Fitting a Nanobody to Ribosomal Protein bL21

How does a binder grip a surface where proline, alanine and isoleucine lie among charged and amide side chains? Covering nonpolar groups is favorable, but polar groups that lose their water need new partners. This site on bL21, a protein of the bacterial large ribosomal subunit, poses that problem.

The target sequence: MYAVIKTGGKQYRVVSGEKIKVEQIPAEVGAEITLDQVLMVGEGESVKIGSPLVPGATVTAKVIAQGRHPKVKIFKMRRRKHYQKHQGHRQNFTEIEISGIAA

The starting nanobody: DVQLVESGGGLVQPGGSLRLSCAASGFTSSIDFMGWFRQAPGKEREFIGAIRLSSGTTFYAVSVKGRFTISRDNSKNTLYLQMNSLRPEDTAVYYCAALEGGYGYSYEYDYWGQGTLVTVSS

All structures and binding changes here are computed, not measured in the lab. Numbering runs sequentially along each chain, without an antibody scheme. Residues are the binder's unless assigned to the target, and each variant is made from the baseline, the best design so far.

1. Problem: Should we expect G104H and Y105E, in CDR3, to leave binding intact or change it? Solution: Predicted binding stays about the same, and the baseline stands. Glu105 loses the packing of Tyr105 against target Arg68, while His104, like the glycine, only grazes the target. A new hydrogen bond from the Gly102 backbone to target Asn92 may compensate.

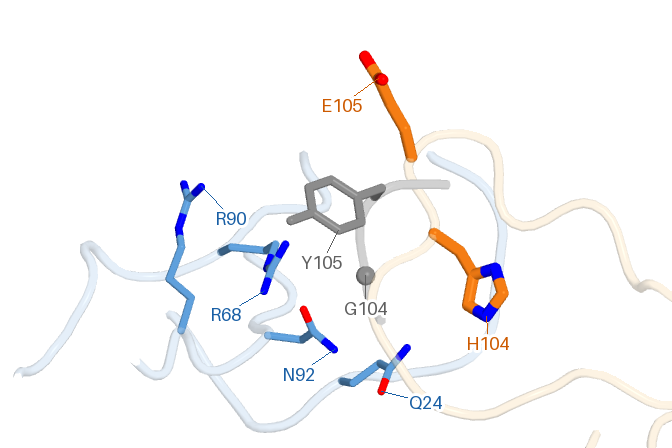
G104H and Y105E, with old side chains gray, new ones orange, and target Gln24, Arg68, Arg90 and Asn92 blue. Only one of the repeated predictions is pictured each time, with dashes for its possible hydrogen bonds; the text goes by what most predictions agree on, which may be fewer bonds.

2. Problem: What do L99Y and D110F, in CDR3, do to binding? Solution: They greatly strengthen predicted binding and are carried forward. Leu99 hardly reaches the target, whereas Tyr99 lies against target Gln24 and hydrogen-bonds to it. Phe110 covers target Pro26, where Asp110 has no lasting contact. Aromatic faces suit proline rings, so either replacement could help, although Tyr109 loses its hold on that proline.

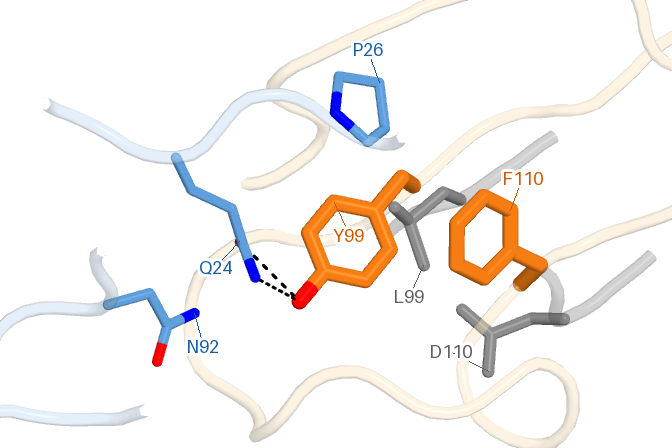
L99Y and D110F beside target Gln24, Pro26 and Asn92.

3. Problem: Imagine the baseline with F59I in CDR2 and G102R, Y103T and Y105F in CDR3. How would affinity compare? Solution: It is predicted to be higher, making this the baseline. Ile59 keeps target Ile25 and exchanges target Leu35 for Ile33. The backbone bond to target Asn92 passes from residue 103 to Arg102, and Thr103 meets target Arg68. Tyr105 by now lies against target Pro26, Ala27, Glu28 and Gln66; Phe105 keeps that seat without the hydroxyl's bond. No single replacement can be credited.

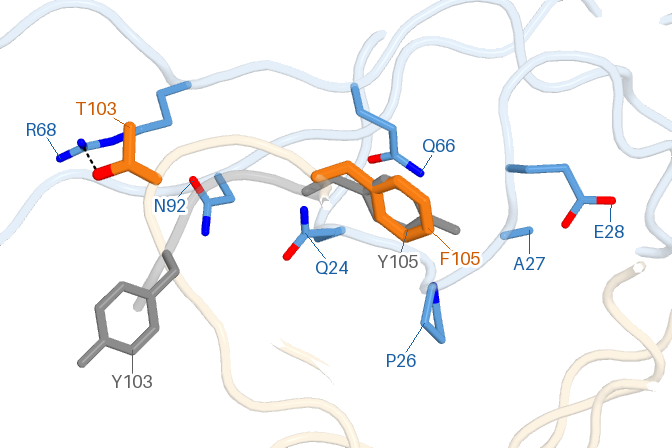
Y105F and Y103T near target Pro26, Glu28, Gln66, Arg68 and Asn92.

4. Problem: Should D32R in CDR1 and E100D in CDR3 preserve binding or change it? Solution: They change predicted binding for the better and join the baseline. Neither position holds the target before or after, so direct contacts do not explain the gain. Nearby, the Arg102 backbone gains a hydrogen bond to target Arg68.

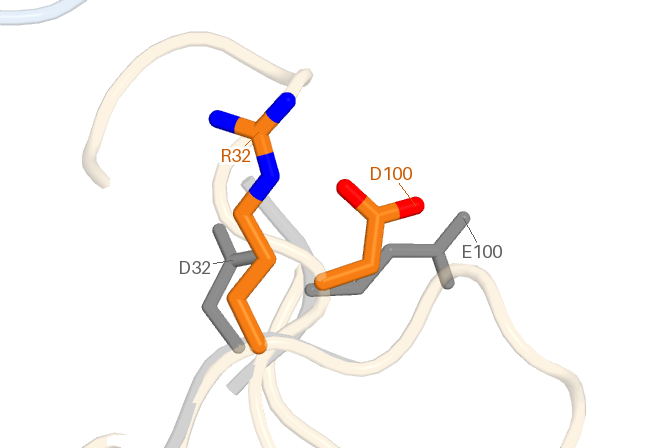
D32R and E100D, with no target residue close enough to draw.

5. Problem: What do I59F and T103I do to binding? Solution: They sharply weaken it in the model. Phe59 touches target Pro26 instead of Ile33, and Ile103 loses the backbone bond that Thr103 now makes to target Asn92. Gly101 also releases that asparagine, and Tyr99 switches bonding partners, suggesting a broader shift in CDR3.

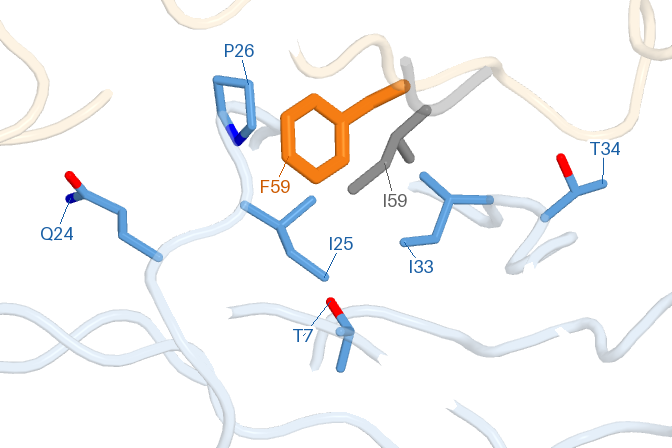
I59F among target Ile25, Pro26, Ile33 and Thr34.

6. Problem: Suppose a variant differs only by I59H and R102L. How would its affinity compare? Solution: Expected affinity is far lower. In the baseline, Ile59 rests on target Ile25 and Ile33, and the Arg102 backbone bonds to target Arg68. The variant cannot be placed reliably, so a mismatch between polar histidine and those isoleucines is only a conjecture.

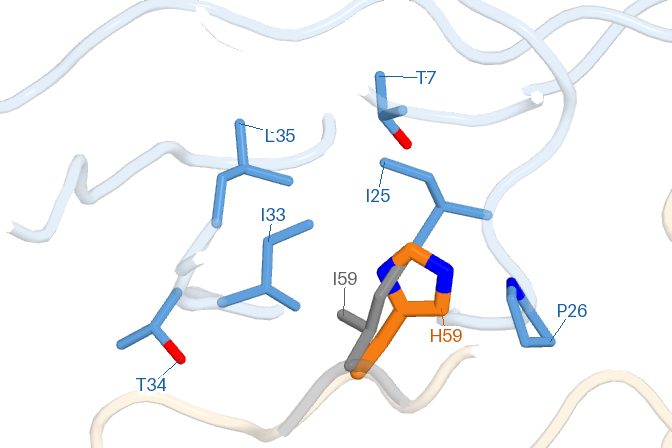
I59H near target Ile25, Ile33 and Leu35.

7. Problem: Should we expect I59F, Y99F, T103Y and F105Y to alter binding? Solution: Yes, much for the worse, by prediction. Phe59 gives up target Ile33, Phe99 cannot hydrogen-bond to target Gln24 through its side chain, and Tyr103 loses the backbone bond to target Asn92. Tyr105 adds a bond to the target's Glu28 backbone, apparently too little to compensate.

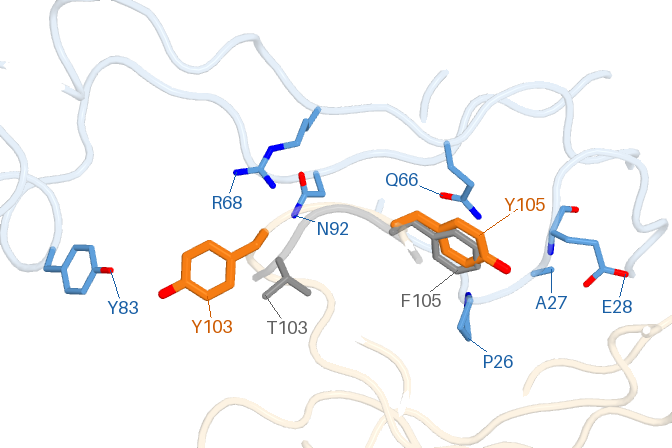
F105Y and T103Y near target Pro26, Glu28, Arg68 and Asn92.

8. Problem: What happens to binding with R52L, in CDR2, and F105N? Solution: It is predicted to weaken severely. Leucine cannot reproduce the Arg52 hydrogen bond to the target's Gln24 backbone, and asparagine lacks the broad face of Phe105. Either loss might matter, but there is no trustworthy bound arrangement to inspect.

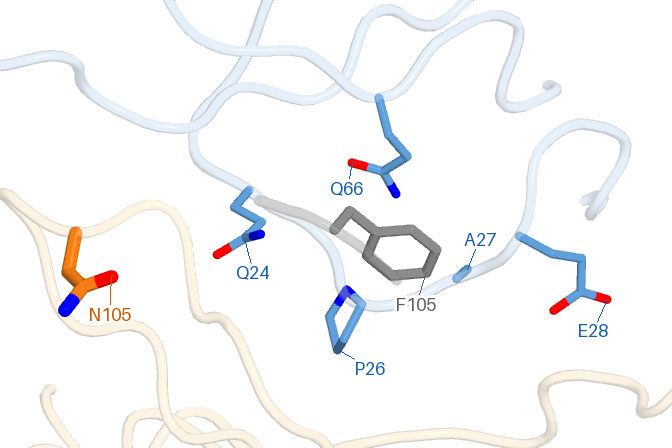
F105N laid onto the earlier design's pose, beside target Pro26, Ala27, Glu28 and Gln66.

9. Problem: Picture the baseline with R52N and Y99H. Where would its affinity lie? Solution: Below the baseline's, as computed. Both shorter side chains lose their hydrogen bonds to target Gln24, probably for lack of reach. A new salt bridge between Arg32 and target Glu23 does not make up the difference.

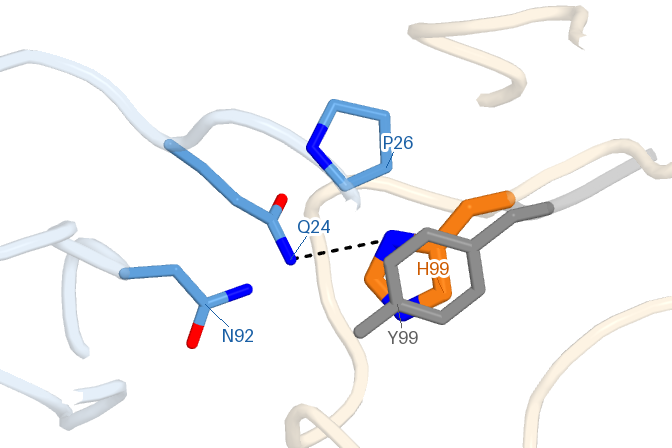
Y99H beside target Gln24, Pro26 and Asn92.

10. Problem: Will A50F, in CDR2, and F105S leave binding intact or change it? Solution: Modelled binding becomes far worse. Phe50 keeps the alanine's contact with target Pro26 and adds target Ile25, but Ser105 leaves the Phe105 seat empty. Lost packing at 105, crowding at 50, or both could be responsible.

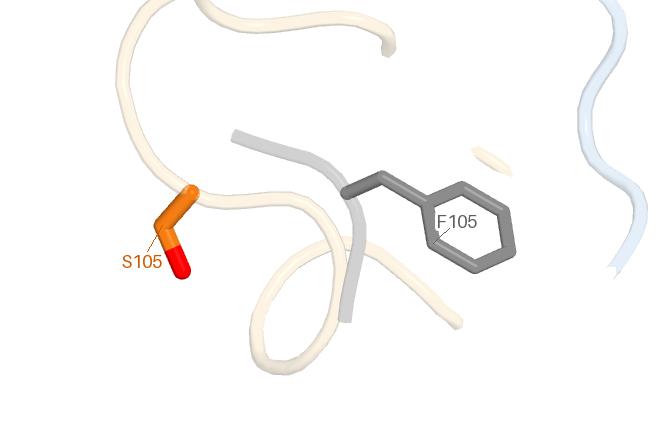
F105S, with the old binder laid onto the new pose and no target residue close enough to draw.

11. Problem: What do G101N, in CDR3, and F105S do to binding? Solution: They greatly weaken predicted binding. Asn101 bonds to target Asn92 through its side chain instead of its backbone, and Ser105 merely brushes target Arg68. Arg102, Thr103 and Tyr107 lose their hydrogen bonds to the target, as though the loop has come unseated.

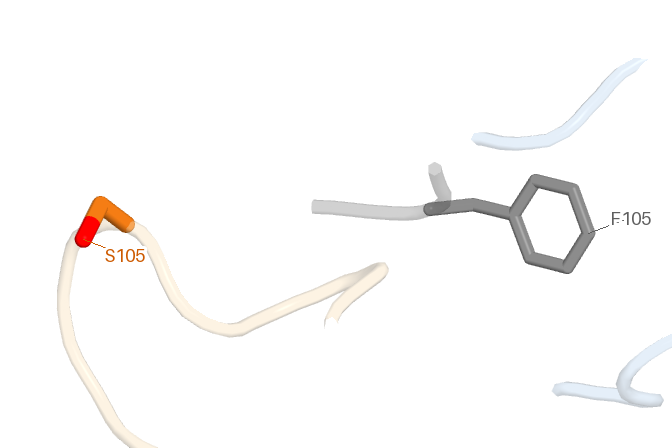
F105S, shown by laying the old binder onto the new pose, with no target residue in drawing range.

12. Problem: Imagine changing only Y99N and G101E. How would affinity compare? Solution: It is predicted to be lower. Asn99 still hydrogen-bonds to target Gln24, and Glu101 keeps the backbone bond to target Asn92. The tyrosine's packing is gone, which suggests that its ring matters, though the added charge may also cost something.

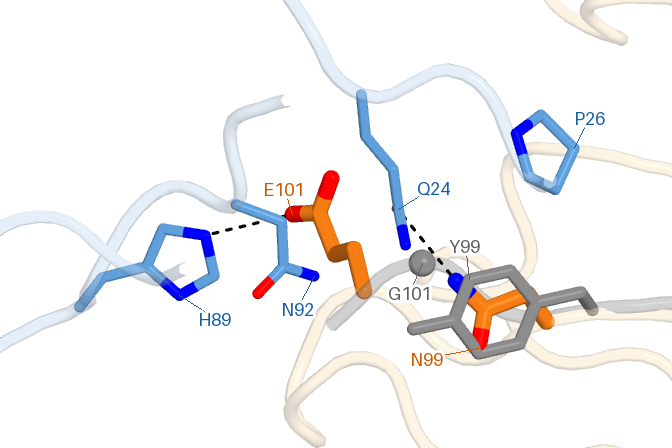
G101E and Y99N near target Gln24, Pro26, His89 and Asn92.

13. Problem: Should T103N and F105I preserve binding or change it? Solution: The computed change is large and unfavorable. The backbone at 103 switches from target Asn92 to Gln24. Ile105 keeps target Pro26 and Gln66 and gains Gln24, but loses Ala27 and Glu28, so a branched hydrophobic group may substitute poorly for a flat ring.

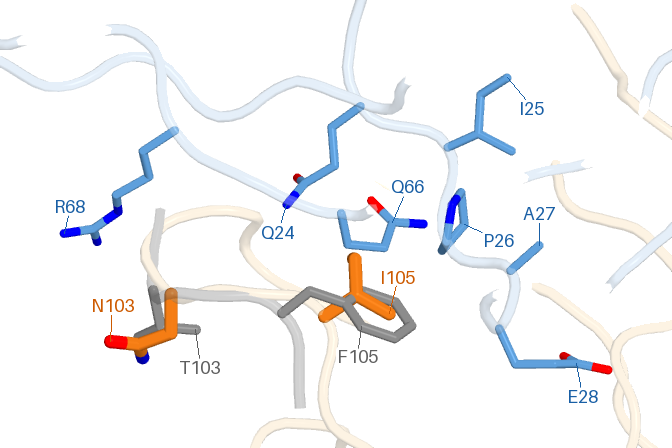
F105I and T103N near target Gln24, Pro26, Ala27, Glu28 and Gln66.

14. Problem: How do F33E, in CDR1, and T103Q affect binding? Solution: Predicted binding falls steeply, and no dependable pose emerges. Phe33 covers target Gln24 and Pro26, where burying a carboxylate would plausibly be costly. The Thr103 backbone bond to target Asn92 may suffer too.

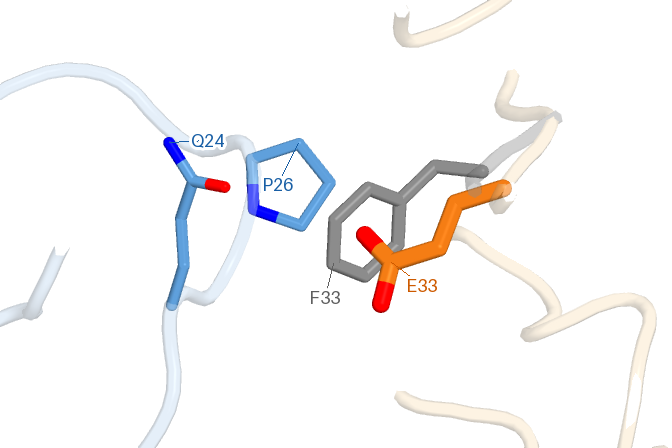
F33E laid onto the earlier design's pose, beside target Gln24 and Pro26.

15. Problem: Consider a variant with just Y99F and F105Y. How would its affinity compare? Solution: It is far lower in the prediction. Phe99 leaves target Gln24 for Pro26, and Tyr105 retains only target Gln66 from the old seat. Removing one hydroxyl and adding another appears enough to rearrange both rings.

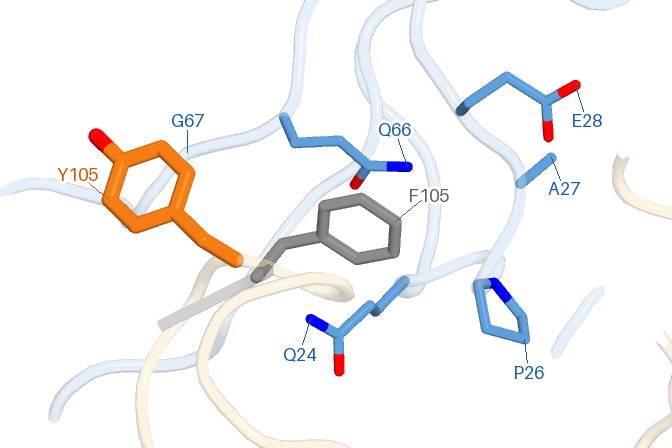
F105Y near target Gln24, Pro26, Gln66 and Gly67.

16. Problem: Should we expect D100P and F105Y to leave binding intact or change it? Solution: Predicted binding is roughly intact, and the baseline stays. Neither residue at 100 engages the target. Tyr105 keeps the whole phenylalanine seat and bonds to the target backbone at Pro26 and Glu28. Tyrosine can therefore fit, which casts suspicion on Y99F in the previous variant.

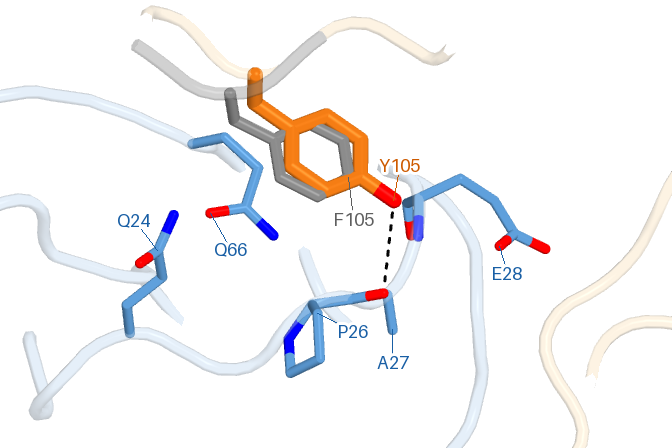
F105Y beside target Pro26, Ala27, Glu28 and Gln66.

17. Problem: What do Y99A and F105Y do to binding? Solution: They drastically weaken modelled binding, leaving the pose uncertain. Alanine offers neither the ring nor the hydroxyl that Tyr99 presents to target Gln24. Since Tyr105 can be tolerated, Y99A is the likelier cause.

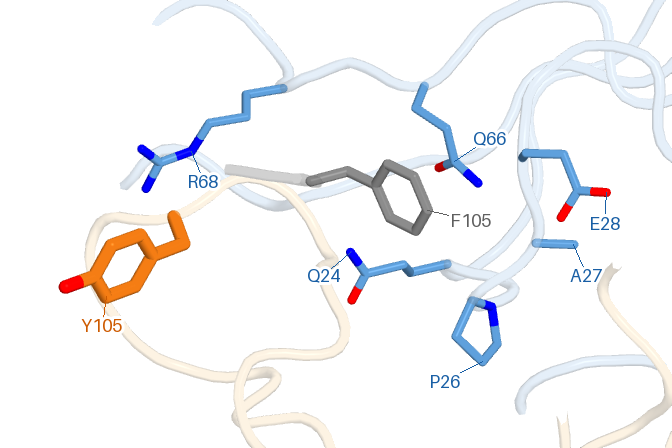
F105Y laid onto the earlier design's pose, near target Pro26, Glu28 and Gln66.

18. Problem: Imagine R52N, G101N, T103Q and F105N together. How would affinity compare? Solution: Expected affinity is much lower. Asn52 and Asn105 lose steady contact with the target. The Asn101 side chain bonds to target Asn92, but the backbone bonds from residues 101 to 103 disappear. Added amides seem unable to replace the original fit.

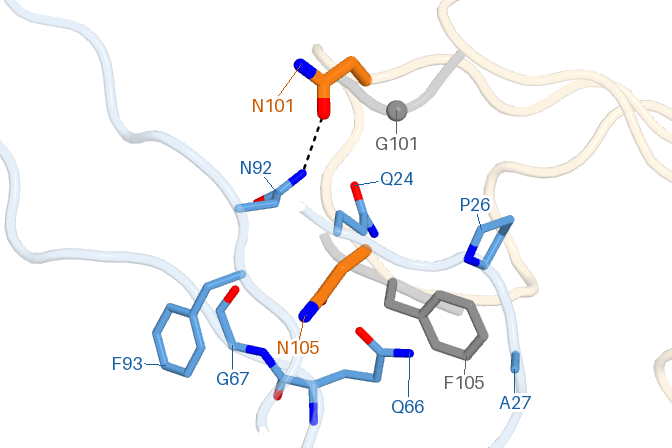
F105N and G101N near target Gln24, Pro26, Gln66 and Asn92.

19. Problem: Will F33A and F110W preserve binding or change it? Solution: They make predicted binding far worse. Ala33 keeps target Pro26 but loses Gln24, while Trp110 extends from target Pro26 to Ala27. Packing grows elsewhere, yet Phe47, Arg102 and Thr103 lose backbone bonds, suggesting that redistributing bulk shifts the binder.

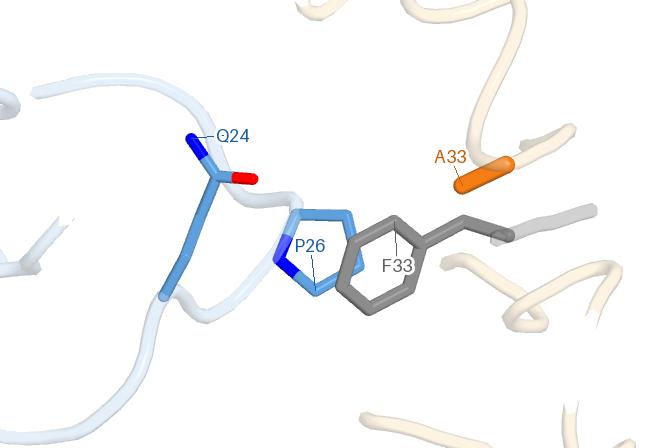
F33A beside target Gln24 and Pro26.

The best design is variant 4, carrying D32R, F59I, L99Y, E100D, G102R, Y103T, Y105F and D110F. It is predicted to bind far better than the start, with moderate confidence in the modelled interface.

Its sequence: DVQLVESGGGLVQPGGSLRLSCAASGFTSSIRFMGWFRQAPGKEREFIGAIRLSSGTTIYAVSVKGRFTISRDNSKNTLYLQMNSLRPEDTAVYYCAAYDGRTGFSYEYFYWGQGTLVTVSS

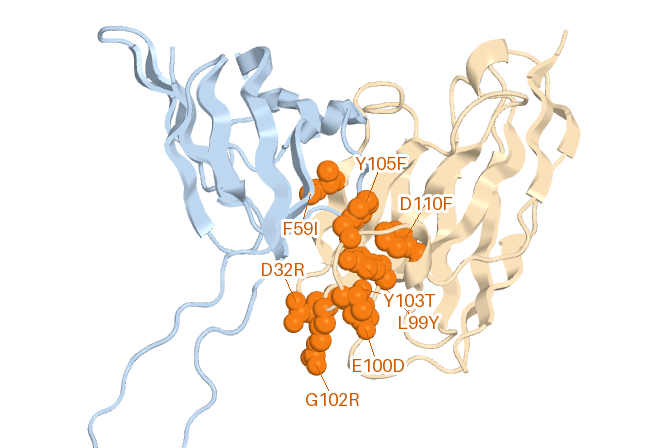
The final complex, with the target pale blue, the binder pale orange and side chains that differ from the start as orange spheres.

What, then, does this target want? The predictions favor aromatic rings around its loop from Gln24 to Glu28. On the binder, that means Phe33 and Phe110 against the proline, phenylalanine or possibly tyrosine at 105, and Tyr99 offering both ring and hydroxyl to target Gln24. They also favor the long donor Arg52, aliphatic Ile59 against the target's isoleucines, and a backbone at 101 to 103 that reaches target Asn92 and Arg68. Framework residues Phe47, Tyr60, Val62 and Lys65 complete the interface, though no variant replaces them.

The predictions disfavor variants that give up Tyr99, remove the ring at 33 or the seated ring at 105, or disturb those backbone bonds, even when new contacts appear elsewhere. Because every variant combines replacements, each preference for a single position remains an inference.